# Mutating a minibinder against a HicB-like antitoxin domain protein

The target, a HicB-like antitoxin domain-containing protein from Gammaproteobacteria: MRYPVALHTDDGKSFGVTVPDIPGCFSAGESEDEALDNAREAILGHLELLAEAGEEIPSALPISDHRHNPDLEGAIWGFVEVDVAPFLGKAEKINITVPSLVLRRIDRYVQSHPEEARSRSAFLTEAALERMHKSHPGDLGL

The starting design, a 68-residue helical minibinder: MRRLLRERIEAEREAALVFYAVSRGEIGLEEAEELLREAFERNPEYNEIALERAMRQLRRIAEERARR

Co-folded model of the target and the binder:
């Protein structure tokens, strides 16, 4: 999952980082690169906290959804990609029926886009979360 | 170095817990601000810019909760 991150600086030397989709998740750095590296560790630590508490993992929204937030005015926007699968709960094996042509298209897509999904299961999981959030943002039970 | 990393992780965790407590109505804004500042002071990787942004976010969450 790719979380947008907002960097702020007064002097171009020290940076504060917020993660708009993960309230209470912050980092800092003495360069953009350091701040982004620290943000990755902060996000991973925050997601571990949520998983330990049995809370749902926040969905990542586009930067365009955050542009209207006055607290983020003047942000330098970046992204931090993290694998959220470890924090979604224990994996369960299930049997499902999928039309064979659709399944072949999924497998071909996964093979050609490893940066988006590493497996059939990862693809299906992310697609399901994305569809539920996109259709009914308030109905995720978070 | 390992000590500083542990202190950073602990402080980041404490800051997150403050936000969840406010969002659930378990503590008030004044207590939350004190706890958040203490967590930021223990994190050697934090700075004043990050603290200011965190305080803005905390106050917004508390205001949204109070409007109910």
């Amino acid at each position: 999952m790719r979380y947008p991150v907002a960097l702020h600086t007064d002097d171009g030397k020290s940076f504060g980082v917020t993660v708009p989709d993960i309230p209470g998740c912050f980092s800092a750095g003495e360069s953009e690169d350091e701040a982004l590296d620290n943000a990755r560790e902060a996000i991973l630590g925050h997601l571990e906290l949520l998983a330990e508490a049995g809370e749902e993992i926040p969905s990542a929204l586009p930067i365009s959804d955050h542009r209207h937030n006055p607290d983020l005015e003047g942000a330098i926007w970046g992204f931090v990609e993290v694998d959220v699968a470890p924090f979604l709960g224990k994996a369960e094996k299930i049997n499902i029926t999928v039309p064979s042509l659709v399944l072949r298209r999924i497998d071909r897509y996964v093979q050609s886009h490893p940066e988006e999904a590493r497996s059939r299961s990862a693809f299906l999981t992310e697609a399901a979360l994305e569809r539920m959030h996109k259709s009914h943002p308030g109905d995720l039970g978070l | 170095m390992r000590r500083l990393l542990r202190e950073r992780i602990e402080a980041e965790r404490e800051a997150a817990l403050v936000f969840y407590a406010v969002s659930r109505g378990e503590i008030g804004l004044e207590e939350a601000e004190e706890l958040l500042r203490e967590a930021f002071e223990r994190n050697p990787e934090y700075n004043e810019i990050a603290l200011e942004r965190a305080m803005r976010q905390l106050r917004r969450i508390a205001e949204e909760r109070a409007r109910r």

The site on the target spans strand residues including His8, Phe15 and Phe26, a helical face from Asn38 to Glu52, and loops around Asp10, Gly24 and Asp71. All structures and binding outcomes here come from computation, not experiment. Each step mutates the parent sequence, the best binder so far, and is compared with it.

## Step 1: alanine in place of Leu17, tyrosine in place of Phe40 and Arg60

These mutations fall in helices 1, 2 and 3, respectively. The starting design cannot be placed reliably on the target, so the old residues have no known partners. The variant is predicted to grip less firmly and is dropped. It also lacks a reliable placement, and no single mutation can be blamed.

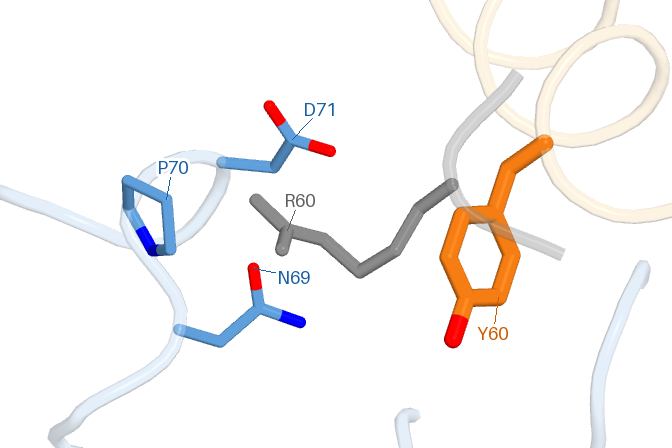
Tyrosine in place of Arg60 near target Asn69, Pro70 and Asp71, with the old side chain gray, the new one orange and target residues blue. In every panel, a dashed line is a polar contact in that particular model; only those that persist from model to model count as bonds in the text.

## Step 2: proline in place of Glu12

Glu12 lies in helix 1, with no assignable contacts. Predicted binding after this mutation is weaker, and it is discarded. The placement stays uncertain, but proline lacks a backbone amide hydrogen and may disrupt the helix.

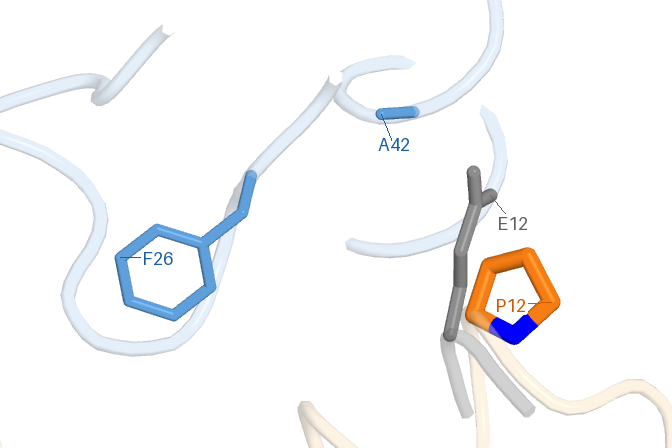
Proline in place of Glu12, with target Phe26 and Ala42.

## Step 3: tyrosine in place of Arg60

This helix 3 mutation now appears alone, again without known partners. Relative to the parent sequence, it leaves the predicted association about the same and is not kept. The binding mode remains unresolved. The loss in step 1 therefore probably involves the other mutations or their combination.

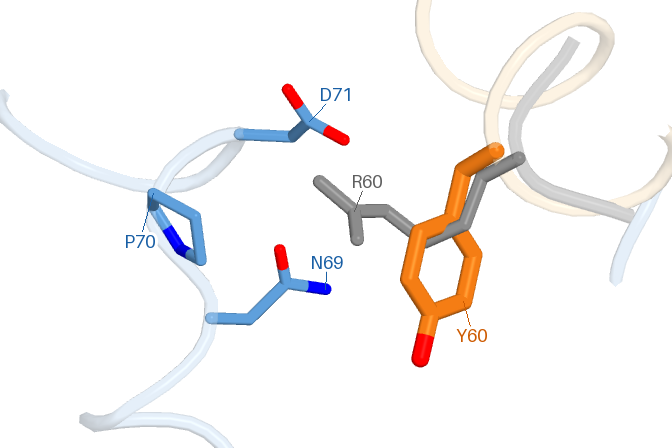
Tyrosine in place of Arg60, with target Asn69, Pro70 and Asp71.

## Step 4: leucine in place of Ile49

Ile49, in helix 3, has no defined contacts at this stage. Given leucine, predicted binding drops, so isoleucine stays. The two differ only in branching, and without a trustworthy complex the preference is unexplained.

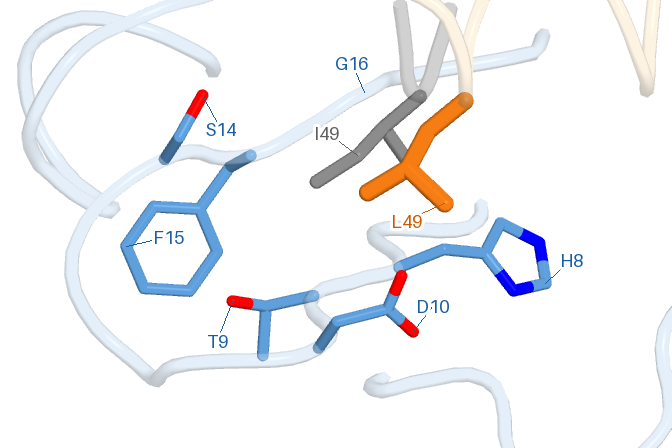
Leucine in place of Ile49, with target His8, Thr9, Ser14 and Gly16.

## Step 5: isoleucine in place of Ala15

Ala15 offers only a methyl group on helix 1 and has no established partner. The predicted effect of isoleucine is much stronger binding, and this variant becomes the parent sequence. The binder now adopts a well-defined position, with Ile15 against target Phe26. The larger hydrophobic side chain probably covers aromatic surface that alanine cannot reach.

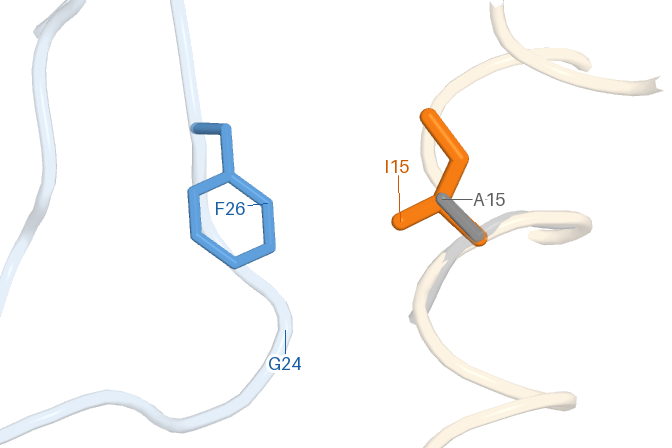
Isoleucine in place of Ala15, with target Gly24 and Phe26.

## Step 6: glutamine in place of Glu12

Glu12 rests against Ala42 on the target's helix. Given glutamine, the model expects improved binding, and the mutation is carried forward. The Ala42 contact persists, so the contacts do not explain the gain. Glutamine may help by keeping glutamate's shape while removing a negative charge near target Glu41.

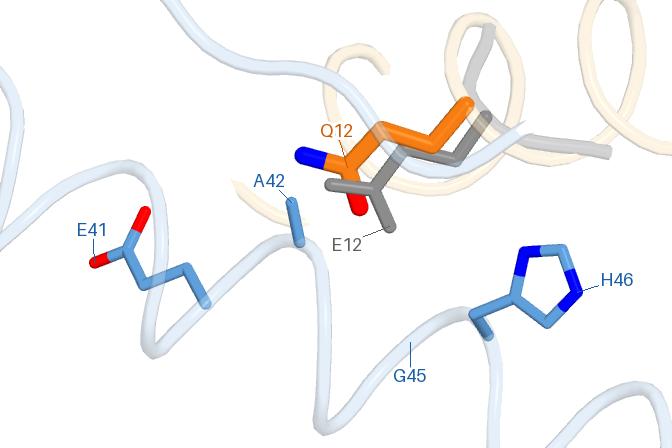
Glutamine in place of Glu12, with target Glu41, Ala42, Gly45 and His46.

## Step 7: histidine in place of Leu5, serine in place of Phe19, threonine in place of Arg53

In helix 1, Leu5 grazes target Glu41, and Phe19 lies against target Gly24 and Phe26. In helix 3, Arg53 contacts target His8 and hydrogen-bonds to the Asp71 backbone. The mutations yield a binder predicted to grip far less firmly, and they are rejected. The defined binding mode disappears. Losing the Phe19 ring is a plausible cause, but its effect is not isolated.

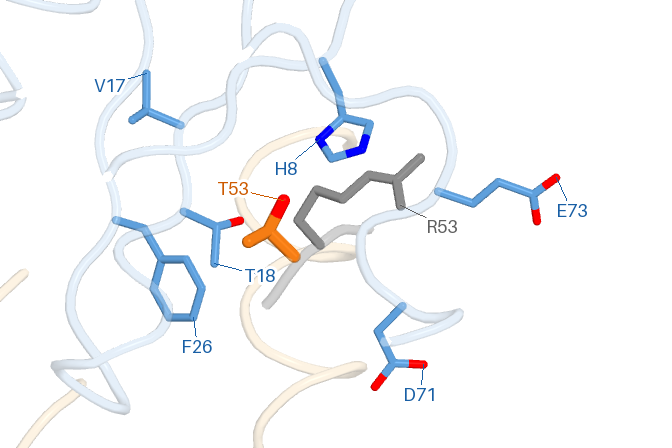
Threonine in place of Arg53, overlaid on the earlier design's pose, with target His8, Thr18, Phe26 and Asp71.

## Step 8: serine in place of Gln57

Gln57, in helix 3, touches target Pro23 and Phe26 and hydrogen-bonds to the Gly24 backbone. Modelled binding after the mutation is weaker, so glutamine stays. Serine retains only the Phe26 contact and is probably too short to reach the target's loop.

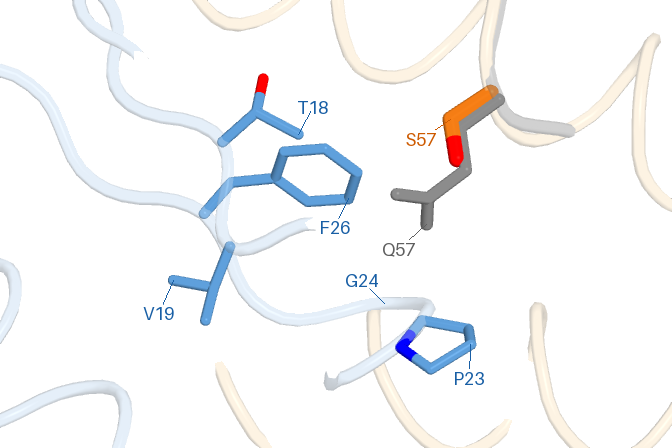
Serine in place of Gln57, with target Pro23, Gly24 and Phe26.

## Step 9: phenylalanine in place of Arg13

From helix 1, Arg13 lies along target Leu49 and forms a salt bridge with target Glu52. Relative to the parent sequence, phenylalanine weakens the predicted association and is not adopted. It keeps the Leu49 contact but cannot form the salt bridge, a likely reason for the loss. Elsewhere, binder Ile15 reaches target Gly24, while binder Tyr20 leaves target Leu50.

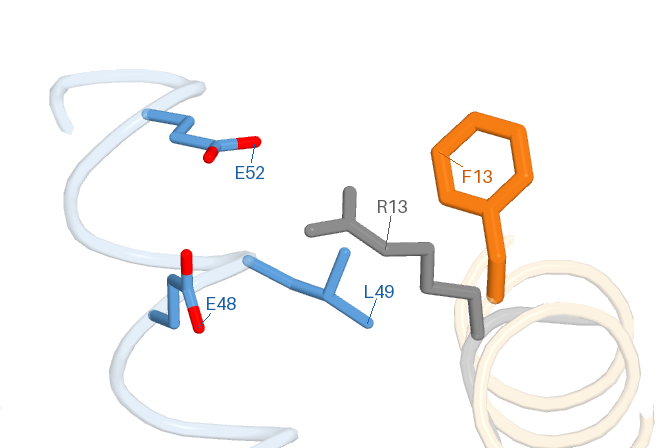
Phenylalanine in place of Arg13, with target Glu48, Leu49 and Glu52.

## Step 10: glutamate in place of Arg13

This mutation reverses the charge of the side chain touching target Leu49 and Glu52. Predicted binding drops, and arginine remains. Glutamate also keeps the Leu49 contact without the salt bridge. Both replacements suggest that positive charge matters beside this acidic patch.

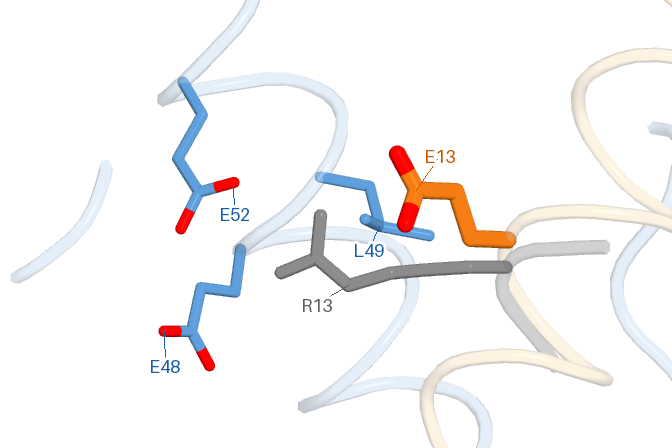
Glutamate in place of Arg13, with target Glu48, Leu49 and Glu52.

## Step 11: arginine in place of Gln57

A longer, charged side chain replaces the glutamine that meets target Pro23, Gly24 and Phe26. The likely effect, as modelled, is much weaker binding, and the variant is dropped. Arginine touches target Pro20 and Phe26 and hydrogen-bonds to the Val19 and Pro20 backbone. Like serine, it loses Pro23 and Gly24, suggesting that glutamine's particular fit matters more than hydrogen bonding in general.

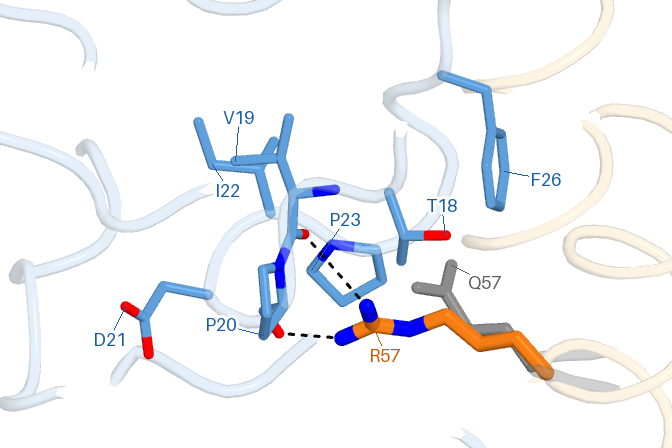
Arginine in place of Gln57, with target Val19, Pro20, Pro23 and Phe26.

## Step 12: alanine in place of Ser23, arginine in place of Glu52, glutamine in place of Arg53

Ser23, in helix 1, brushes target Leu142. In helix 3, binder Glu52 has no persistent partner, while Arg53 engages target His8 and the Asp71 backbone. Given these mutations, the model expects improved binding, and all three enter the parent sequence.

Ala23 makes no lasting contact, Arg52 forms a salt bridge with target Asp10, and Gln53 keeps the His8 contact. Binder Arg56 takes over the hydrogen bond to Asp71. The new charge pair may contribute, but no mutation can be credited individually.

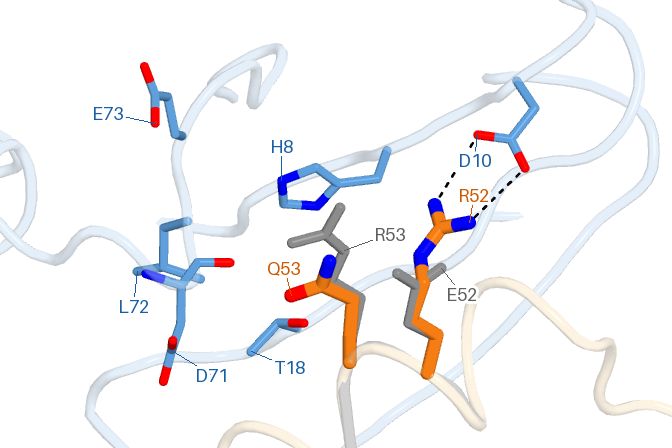
Glutamine in place of Arg53 and arginine in place of Glu52, with target His8, Asp10 and Asp71.

## Step 13: arginine in place of Ile9

Ile9, in helix 1, makes no sustained contact with the target. Arginine yields a binder predicted to grip about as firmly, and it is not retained. Arg9 reaches target Gly45, but binder Arg8 loses its salt bridge with target Glu41. The two effects may cancel.

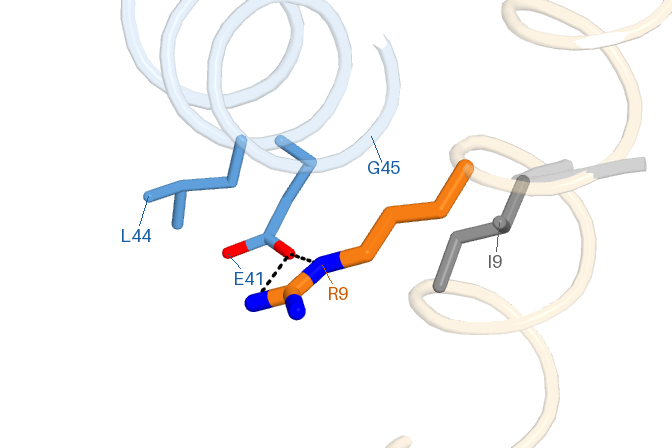
Arginine in place of Ile9, with target Glu41, Leu44 and Gly45.

## Step 14: leucine in place of Tyr46

Tyr46 sits in the loop before helix 3, against target Ser27. Computed binding after the mutation is essentially the same, and the parent sequence stands. Leucine preserves that contact, while binder Tyr20 gains target Leu142 and binder Phe40 gains target Phe26. Neither the ring nor the hydroxyl of Tyr46 appears essential.

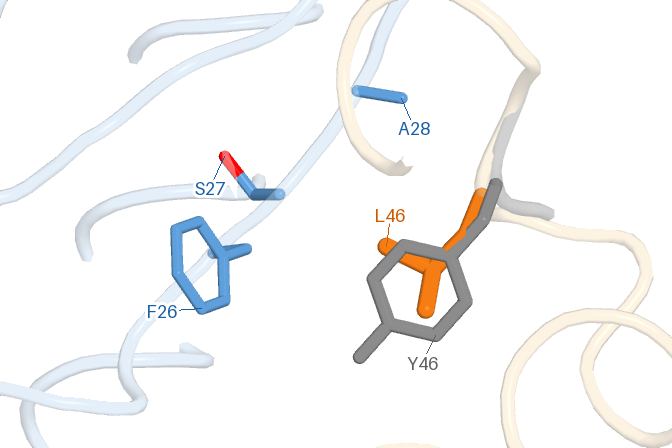
Leucine in place of Tyr46, with target Phe26, Ser27 and Ala28.

## Step 15: phenylalanine in place of Asn47

Asn47, in the same loop, hydrogen-bonds to the backbone of target Phe15. Relative to the parent sequence, phenylalanine greatly weakens the predicted association and is rejected. The binder can no longer be placed reliably. The ring cannot reproduce the amide's hydrogen bonding and may crowd the target's strand.

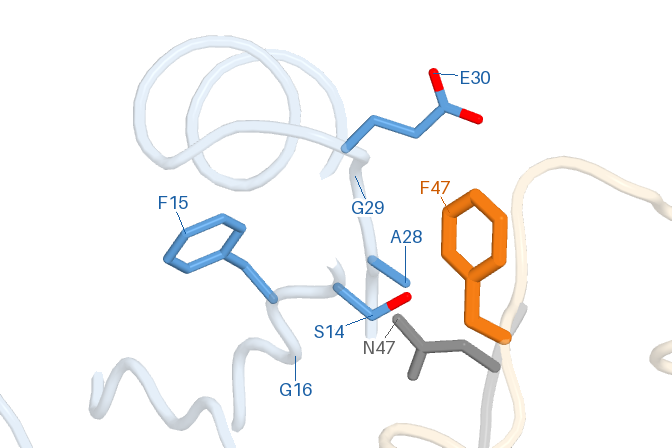
Phenylalanine in place of Asn47, with target Ser14, Phe15 and Gly16.

## Step 16: asparagine in place of Gln53

Gln53 leans against target His8 from helix 3. With the shorter amide, predicted binding stays about level, and glutamine is kept. Asparagine hydrogen-bonds to His8 instead. Binder Ala16 gains target His46 and binder Ile49 gains target Phe15, while binder Ile15 loses target Phe26. Either amide seems able to serve here.

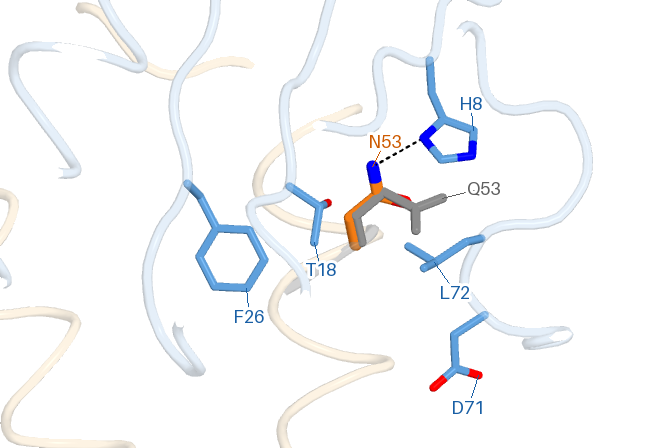
Asparagine in place of Gln53, with target His8, Thr18 and Asp71.

## Step 17: leucine in place of Tyr20, serine in place of Ile49, lysine in place of Gln57

Tyr20, in helix 1, hydrogen-bonds to target His46 and rests on both His46 and Leu50. Ile49 covers target His8, Thr9, Ser14 and Gly16, and Gln57 meets target Pro23, Gly24 and Phe26. The predicted effect is much weaker binding, and the variant is discarded.

Leu20 touches target Glu55 instead, Ser49 disengages, and Lys57 only skims the target around Pro20. Binder Asn47, Gln53 and Arg56 also lose interactions, although Arg8, Ile15 and Ala16 gain some. The damage is widespread and cannot be assigned to one mutation.

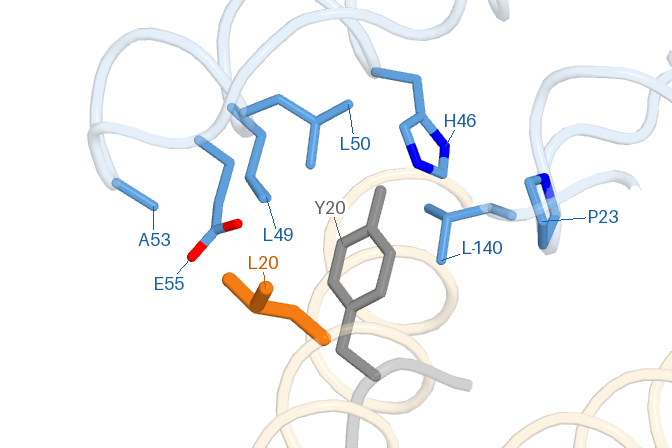
Leucine in place of Tyr20, with target His46, Leu50 and Glu55.

## Step 18: tryptophan in place of Phe19

Phe19 extends from helix 1 onto target Gly24 and Phe26. Given tryptophan, the model expects greatly diminished binding, so phenylalanine stays. Trp19 keeps both contacts and adds target Pro23, while binder Gln57 loses Pro23 and its hydrogen bond to Gly24. The larger ring probably displaces Gln57, and new Gln12 interactions with target Gly24, Cys25 and His46 evidently do not compensate.

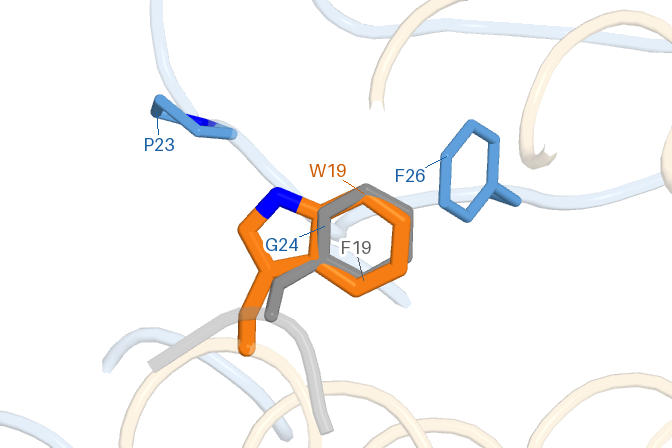
Tryptophan in place of Phe19, with target Pro23, Gly24 and Phe26.

## The final design

The best design is the one from step 12: MRRLLRERIEAQREIALVFYAVARGEIGLEEAEELLREAFERNPEYNEIALRQAMRQLRRIAEERARR

It differs from the start at Gln12, Ile15, Ala23, Arg52 and Gln53. Its interface is confidently modelled, and its predicted binding is far stronger.

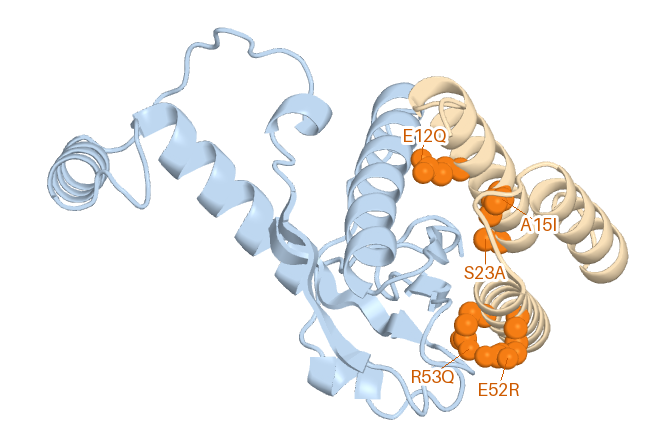
The final complex, with the target pale blue, the binder pale orange and the side chains that differ from the start as orange spheres.

## What the predictions favor

The predictions favor close-fitting hydrophobic cover for target Phe26, supplied by binder Ile15 and Phe19 with Ala54 alongside. Alanine seems too small at position 15 and tryptophan too large at position 19. Binder Ile49 on the target's strands and Tyr20 on its helix extend the interface, though the mutations establish their roles less clearly.

Amides are preferred where the binder meets exposed backbone: Asn47 at target Phe15 and Gln57 at target Gly24. Phenylalanine at 47 and serine or arginine at 57 are best avoided. Position 12 favors glutamine over glutamate, and proline there is unfavorable. Position 53 accepts either amide, and position 46 accepts tyrosine or leucine.

Positive charge suits the target's acidic rim. The clearest case is binder Arg13 with target Glu52. Binder Arg8, Arg52 and Arg60 pair with target Glu41, Asp10 and Asp71, respectively, although their separate value is unproven. Throughout, new contacts are not predicted to help when they cost established hydrogen bonds or salt bridges their place, with the exception of step 12, where another residue takes over the lost bond.